# Side-chain choices in a nanobody against a GFA family protein

The target is a GFA family protein from Enterobacteriaceae: MDIKLSGGCLCGLIRFTAINPVSTHSCSCDKCQKHSGCQTAVWLEFHSADVEWTGEGGIPSLYRSSETSSRAFCPRCGSSMGAIDDAPVTALLSGAFDHNECLIFSPQSHSFQDMKPDWWRKIMPDTAS

The binder is a 122-residue nanobody (VHH), which starts as: QVQLQESGGGLVQAGGSLRLSCAASGSTSSINRMGWYRQAPGKEREFVATIFRSGSATYADSVKGRFTISRDNAKNTVYLQMNSLKPEDTAVYYCAVIDLSRYTSYGDPSYWGQGTQVTVSS

Co-folded model of the target and the binder:
Amino acid sequence: MDIKLSGGCLCGLIRFTAINPVSTHSCSCDKCQKHSGCQTAVWLEFHSADVEWTGEGGIPSLYRSSETSSRAFCPRCGSSMGAIDDAPVTALLSGAFDHNECLIFSPQSHSFQDMKPDWWRKIMPDTAS
Amino acid sequence: QVQLQESGGGLVQAGGSLRLSCAASGSTSSINRMGWYRQAPGKEREFVATIFRSGSATYADSVKGRFTISRDNAKNTVYLQMNSLKPEDTAVYYCAVIDLSRYTSYGDPSYWGQGTQVTVSS
């Protein structure tokens, strides 16, 4: 069953459609924070062949951030879009999606728990024992 | 902490087959992706194949149709069946895993194995 999702950058130059998300994950590592500008980022992952770049700007600009992956962003407005690895897998930030309210956007896990901000527990109470 | 133990490398004639294995041990309950990268002498390490816990797999273009990745989630073991091997496949093959506690959605592996040599003679 194909779930077709859409989104883009703030200014509209970079747009996408995506199907068949592989996973949803949140991360507080320092690179995720620098990339997104937020202390916690939520990512949806897709096989890159399941992501189509549909905007006037074509594919986003890429910064090779590691041996295995690149960070994707809009060259006009600076919006952080996601990351593309050599697999290739494309991870898109949940905030870039036009409609991000449904359960598919709920993270299945959180990585770099040791970098999670202290205020998280005060505002987002732990529901597991 | 995750420890990775690779096996199955060796010398094989062109057109032959090998099967690589990588067993993960330690704190393995949160491993999401397991995969293989390779590094030929004088070259940068390159992606070969990866498989998610779900069984979804992807491959580098240079190995599509010849290599098959699979995993046994109960054993936390990943396999790479390499068929129709070519001299260009000669490399050290590294097992790599992505652990959800250290998962970055950029696909950067959390842990690497020590590597196993695959040599394909013509």
């Amino acid at each position: 069953m194909d779930i077709k999702l859409s989104g883009g950058c703030l200014c509209g130059l970079i747009r996408f459609t995506a199907i068949n998300p592989v996973s949803t994950h949140s991360c507080s590592c320092d690179k995720c924070q620098k990339h997104s500008g937020c202390q916690t980022a939520v990512w949806l992952e897709f096989h890159s062949a399941d992501v189509e770049w549909t905007g006037e700007g074509g594919i986003p600009s890429l910064y090779r951030s590691s041996e295995t992956s690149s960070r994707a962003f809009c060259p006009r407005c600076g919006s952080s879009m996601g990351a593309i690895d050599d697999a290739p897998v494309t991870a898109l930030l949940s905030g870039a999606f036009d409609h991000n309210e449904c359960l598919i956007f709920s993270p299945q896990s959180h990585s770099f728990q040791d970098m999670k901000p202290d205020w998280w527990r005060k505002i987002m109470p732990d529901t597991a024992s | 902490q995750v420890q990775l133990q690779e096996s199955g490398g060796g010398l094989v004639q062109a057109g032959g087959s090998l099967r690589l294995s990588c067993a993960a041990s330690g704190s393995t309950s949160s491993i999401n992706r397991m995969g293989w990268y390779r590094q030929a002498p004088g070259k940068e390490r390159e992606f070969v194949a990866t498989i998610f816990r779900s069984g979804s797999a992807t491959y580098a273009d240079s190995v599509k149709g010849r290599f098959t990745i699979s995993r046994d989630n109960a054993k936390n073991t990943v396999y790479l069946q390499m068929n129709s091997l070519k001299p260009e496949d000669t490399a050290v093959y590294y097992c790599a895993v992505i652990d959800l506690s250290r998962y970055t959605s950029y696909g950067d592996p959390s842990y690497w194995g020590q590597g196993t040599q695959v040599t394909v003679s013509s």

The site includes a strand surface on the target (H25, W43, E45, R71), a helical stretch (D30 to C32), and loops around T68, A87 and F112. The nanobody covers much of it with CDR3, supported by CDR1, CDR2 and the framework. Numbering runs sequentially along each chain, without an antibody scheme.

All structures and binding effects here are computed predictions, not measurements. Each mutant is built on and compared with the parent sequence, the best design up to that point. Mutations are always in the nanobody.

## L100->H + S101->V + Y103->K + P109->N

In CDR3, L100 rests on target S109, S101 pairs backbones with target F112, and P109 lies against target T68. Y103 packs and hydrogen bonds with target H25 and E45. What happens when all four change?

Prediction: The mutant is inferior by the score. It has no reliable pose, so the loss cannot be traced to any one mutation.

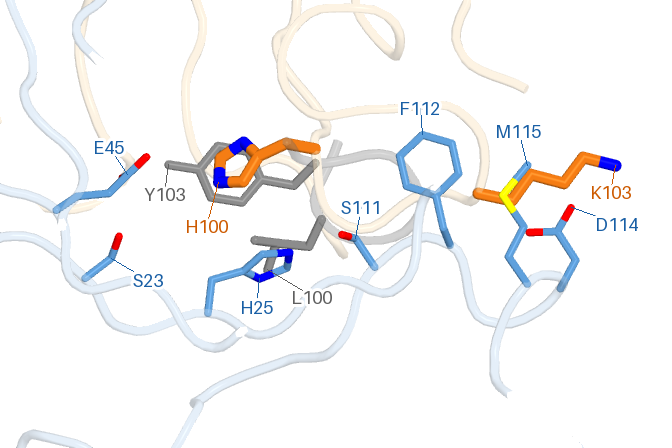
L100->H and Y103->K overlaid on the parent's pose near target H25, E45 and F112, with old side chains gray, new ones orange and target residues blue. In every panel, a dashed line is a polar contact in that particular model; some don't hold up in repeat predictions, and the text doesn't count them.

## R33->Y + S101->E

R33 in CDR1 forms salt bridges with target E45 and D85, while S101 touches the target through its backbone. How do tyrosine and glutamate compare?

Prediction: By the score, this pair is inferior, and its placement is uncertain. Removing a positive charge and adding a negative one may suit this acidic surface poorly.

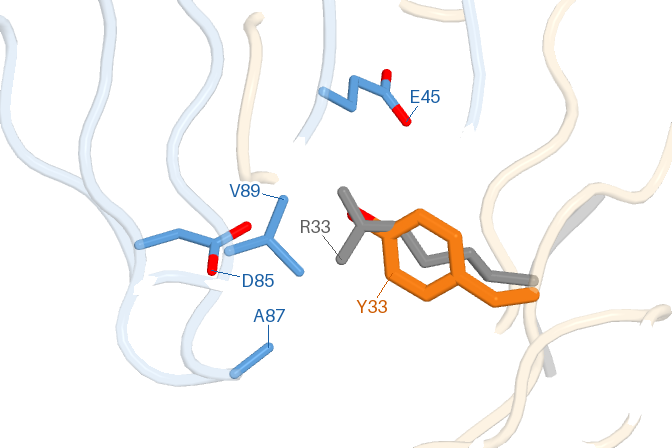
R33->Y beside target E45, D85 and V89.

## F52->V + S56->G

In CDR2, F52 sits against target V22, H47 and V89, and S56 hydrogen bonds to that same histidine. What do smaller residues do here?

Prediction: The result is far inferior by the score, with no dependable binding geometry. Valine probably covers less of the hydrophobic patch, and glycine has no hydroxyl to offer.

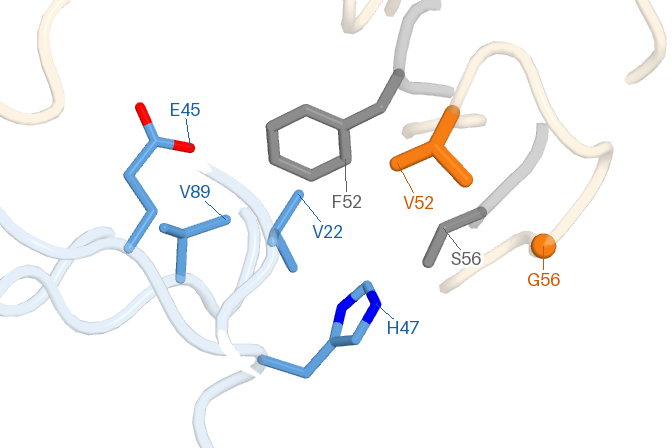
F52->V and S56->G near target V22, H47 and V89.

## Y59->M + L100->R

Y59 in CDR2 only grazes target A87, and L100 contacts target S109. What follows from methionine and arginine in their places?

Prediction: The mutant is inferior by the score. Its pose is too uncertain for contacts to explain why, and the starting design remains the parent sequence.

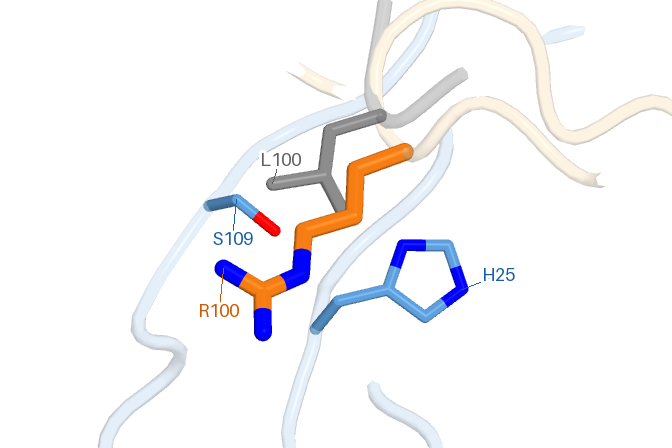
L100->R near target H25 and S109.

## Y106->P

Y106 in CDR3 lies against target K31 and R71 and makes a backbone hydrogen bond to target S69. How does proline fare?

Prediction: Proline is superior by the score and enters the parent sequence. It keeps the backbone bond and now packs on target W43, A83 and A91. Nearby, nanobody S105 trades target W43 for a hydrogen bond to R71, G107 bonds to target T68, and D108 forms a salt bridge with target K31. The compact, rigid ring likely fits this hydrophobic patch while organizing the loop.

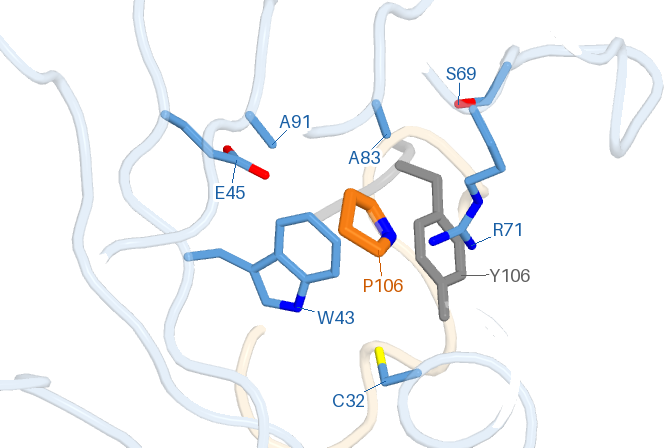
Y106->P among target W43, R71, A83 and A91.

## Y103->M + T104->R

Y103 touches target H25, hydrogen bonds to E45 and holds S111 through its backbone. T104 leans on target F112. What do two long, flexible side chains change?

Prediction: The score is about level, so neither is kept. M103 retains target H25 and S111 but gives up E45, while R104 adds a salt bridge to target D30. Gain and loss may cancel.

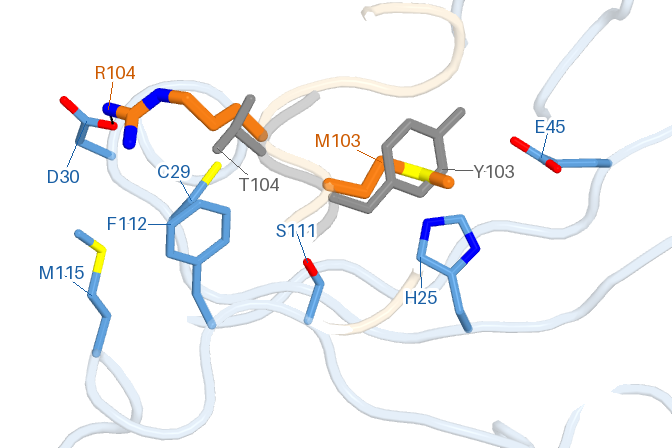
Y103->M and T104->R with target H25, D30, E45 and F112.

## T58->D + T104->P

T58 in CDR2 hydrogen bonds to the backbone of target A87, and T104 contacts target F112. What comes of replacing both threonines?

Prediction: Mutant and parent sequence are comparable by the score, and the parent stays. D58 bonds to target H47 and touches P88, while P104 still meets target F112. Both positions appear to allow some variety.

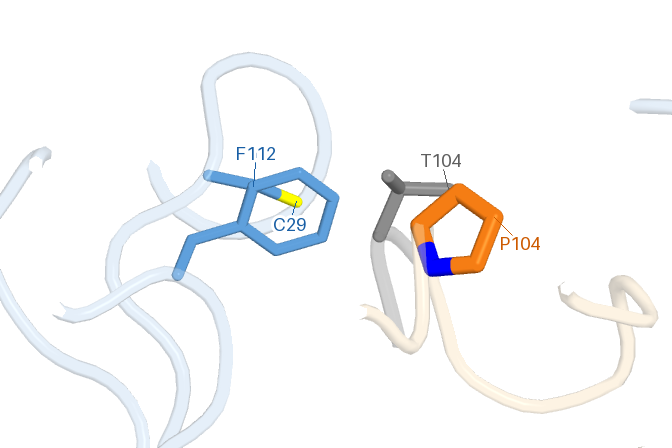
T104->P beside target C29 and F112.

## Y103->S + G107->R

Y103 engages target H25, E45 and S111, and the backbone of G107 bonds to target T68. What if the bulk moves from position 103 to 107?

Prediction: The swap is inferior by the score. R107 reaches the target's W43 patch and forms salt bridges with E45 and D85. However, nanobody S101, R102 and T104 all lose target F112, although S103 now touches it. The new salt bridges seem not to repay a rearranged loop.

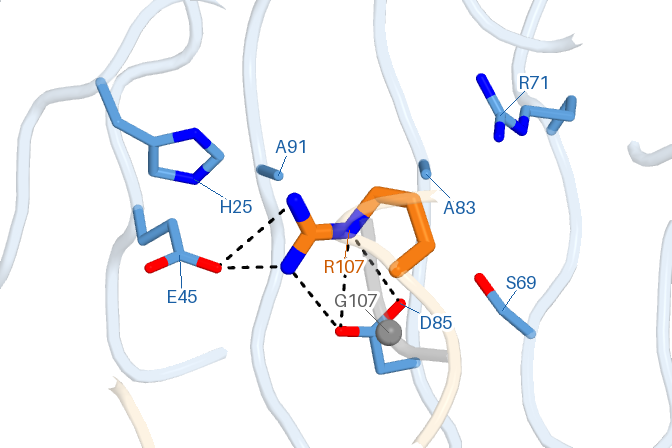
G107->R near target E45, A83, D85 and A91.

## F52->M + S56->K + L100->Q + Y103->I

F52 packs on target H47 and V89, and S56 bonds to H47. L100 now only brushes the target around S109, while Y103 contacts H25 and E45. How does changing both loops work out?

Prediction: This mutant is far inferior by the score and lacks a trustworthy pose. Both mutants altering F52 and S56 fare badly, which suggests the pair matters, though the CDR3 mutations could contribute here.

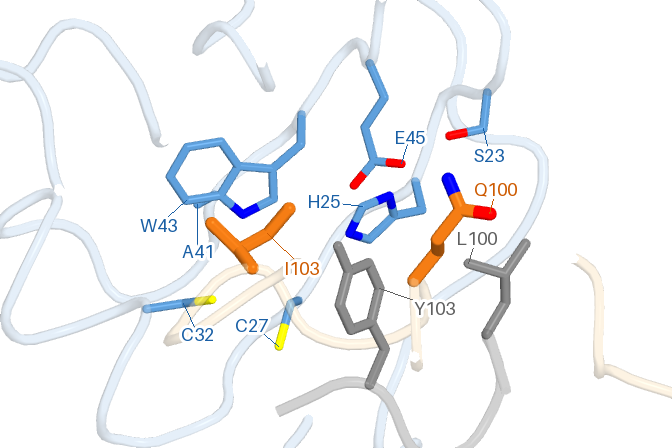
Y103->I and L100->Q overlaid on the parent's pose near target H25, W43 and E45.

## N32->Y + T104->R

N32 in CDR1 has no consistent contact with the target, and T104 rests on target F112. What does enlarging both do?

Prediction: The score rates this mutant superior, and both mutations carry forward. Y32 packs on target S23 and E45 and hydrogen bonds to E45. R104 lies along target C29, K31 and F112 and pairs with D30. The added coverage apparently outweighs a few losses, including the bond from nanobody S56 to target H47. Tyrosine is a plausible contributor, but it is never tested alone.

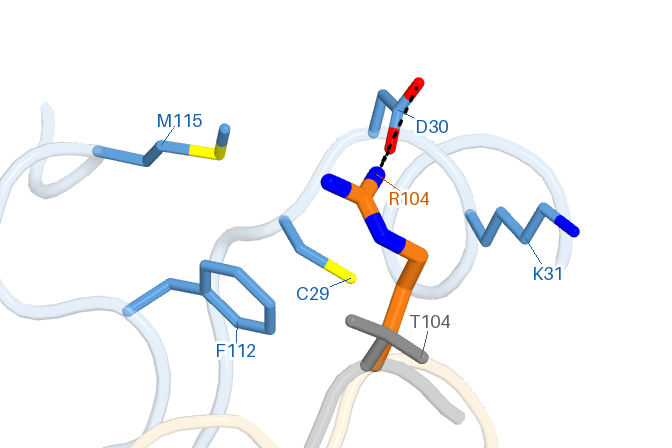
T104->R beside target C29, D30, K31 and F112.

## T58->G + Y103->M + S105->G + P109->I

T58 bonds to the target's A87 backbone, Y103 to target E45, and S105 to target R71. P109 packs on target T68. What is the effect of removing three hydroxyls and a proline?

Prediction: The combination is superior by the score and becomes the parent sequence. Both glycines make only faint contact, M103 keeps target H25 and S111, and I109 keeps target T68. Nanobody F47 gains target P88, F52 regains V22, and S56 bonds to H47 again. Smaller residues may let the binder settle, with Y32 already serving target E45, but credit belongs to the group.

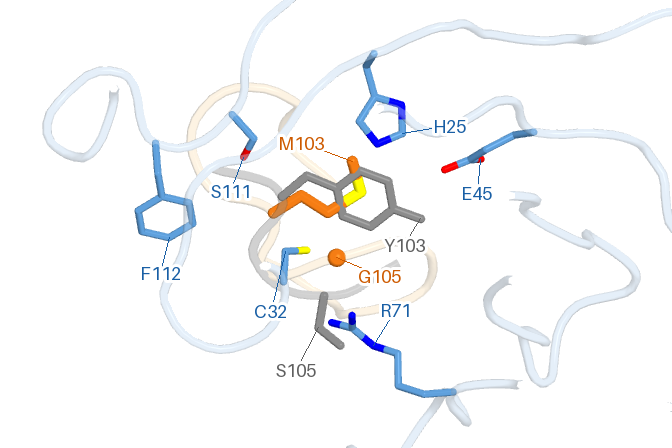
Y103->M and S105->G near target H25, E45 and R71.

## P106->Q

P106 packs on target W43, A83 and A91, and its backbone bonds to S69. How does a flexible polar residue compare?

Prediction: Glutamine proves inferior by the score. It keeps the packing and adds hydrogen bonds to target H25 and E45, but its backbone bond moves to R71. Nanobody S101 and R102 lose target F112, and R102 also loses D114. This supports the idea that proline shapes the wider loop.

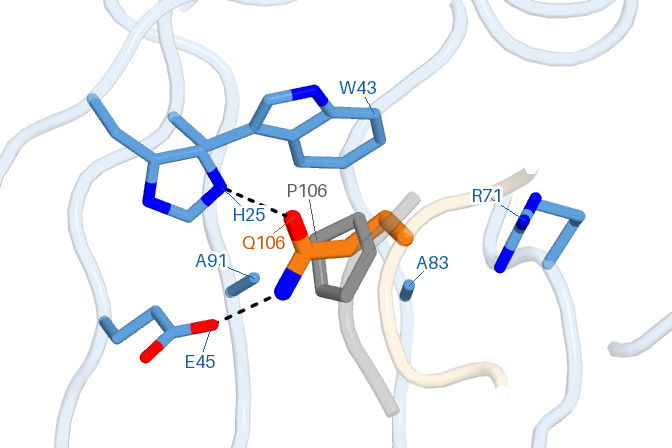
P106->Q among target H25, W43, E45 and R71.

## S30->G

S30 in CDR1 makes no lasting contact with the target. Does its side chain matter?

Prediction: The score is essentially unchanged, and serine stays. Glycine makes no steady contact either, as expected for a position outside the interface.

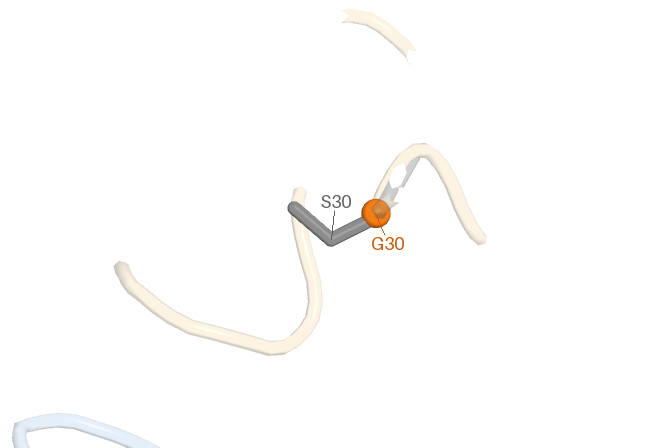
S30->G, with no target residue close enough to draw.

## R104->K + P106->I

R104 touches target C29 and F112, pairs with D30 and bonds to R71 through its backbone. P106 occupies the target's W43 patch. What happens if charge and hydrophobicity are kept but the shapes change?

Prediction: By the score, the mutant is far inferior. K104 makes only glancing contacts, and I106 keeps target W43 and A91 but loses A83 and S69. Nanobody residues 101 to 103 lose bonds and packing at target S111 and F112. The resemblance to P106->Q points to the missing proline, though lysine may add to the damage.

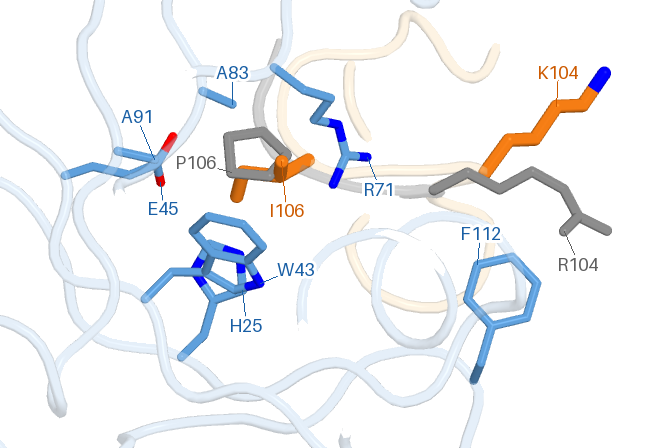
P106->I and R104->K with target W43, A91 and F112.

## G58->I

G58 lies just within reach of target P88. What does a branched hydrophobic side chain do there?

Prediction: Isoleucine is inferior by the score. It packs on target H47 and P88, but nanobody F52 loses target V89, and Y32 no longer packs on target E45. Since aspartate was tolerated in an earlier pair, isoleucine's particular bulk may be nudging the binder out of place.

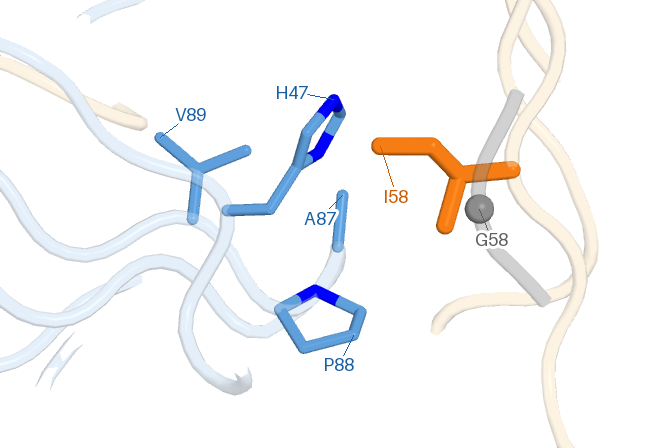
G58->I near target H47, A87, P88 and V89.

## L100->E + R104->S

L100 packs on target S109 and bonds to S111 through its backbone. R104 contacts target C29, D30, R71 and F112. How do glutamate and serine perform?

Prediction: The score shows little difference, so the parent sequence stands. E100 keeps the backbone bond, and S104 still touches target C29 and F112. The salt bridge to target D30 is gone, suggesting that it is dispensable in this setting.

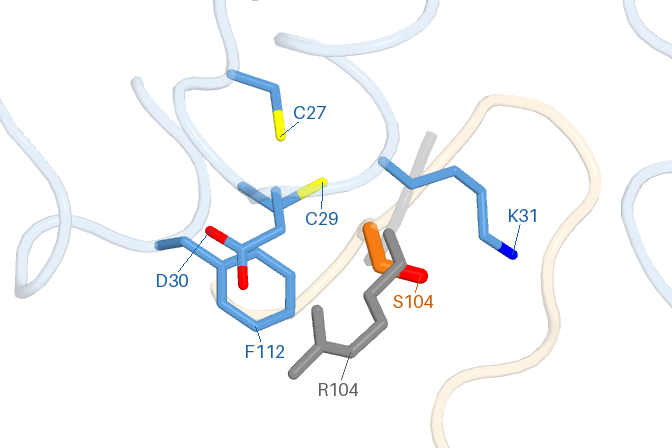
R104->S beside target C29, D30 and F112.

## The final design

The best design carries N32->Y + T58->G + Y103->M + T104->R + S105->G + Y106->P + P109->I. It is far superior to the start by the score, and its interface is predicted with confidence.

Final sequence: QVQLQESGGGLVQAGGSLRLSCAASGSTSSIYRMGWYRQAPGKEREFVATIFRSGSAGYADSVKGRFTISRDNAKNTVYLQMNSLKPEDTAVYYCAVIDLSRMRGPGDISYWGQGTQVTVSS

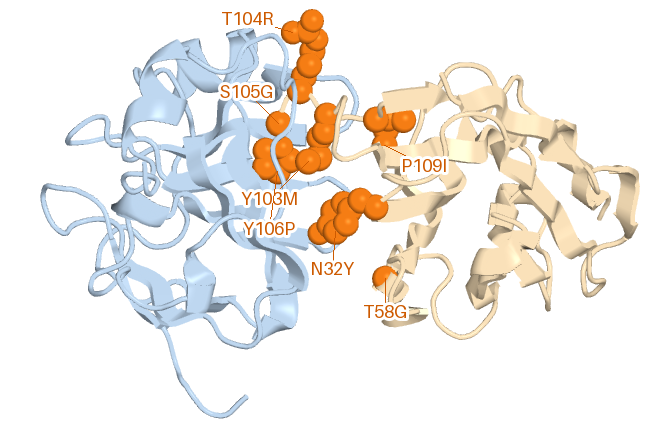
The final complex, with the target pale blue, the nanobody pale orange and side chains that differ from the start as orange spheres.

## What this target wants from a binder

The predictions most clearly favor proline at nanobody position 106, against target W43, A83 and A91. They also favor a CDR3 whose backbone at positions 100 to 103 stays bonded to target S111 and F112, with R102 reaching target D114.

Elsewhere, the favored design puts aromatic F52 on target V22 and V89, a small hydrogen-bonding S56 at target H47, and positive R33 at target D85. Y32 offers a ring and hydroxyl to target E45, while M103 and I109 supply nonpolar packing on target H25 and T68. Glycine works at 58 and 105. All these preferences come from combined mutations, so they are less certain. Position 104 accepts several side chains that maintain contact with target F112.

The predictions argue against isoleucine at 58, replacing F52 and S56 together, and changes at 106 or 107 that accompany a loss of the F112 backbone pairing. Extra hydrogen bonds or salt bridges are not predicted to help binding when they cost the loop its existing fit.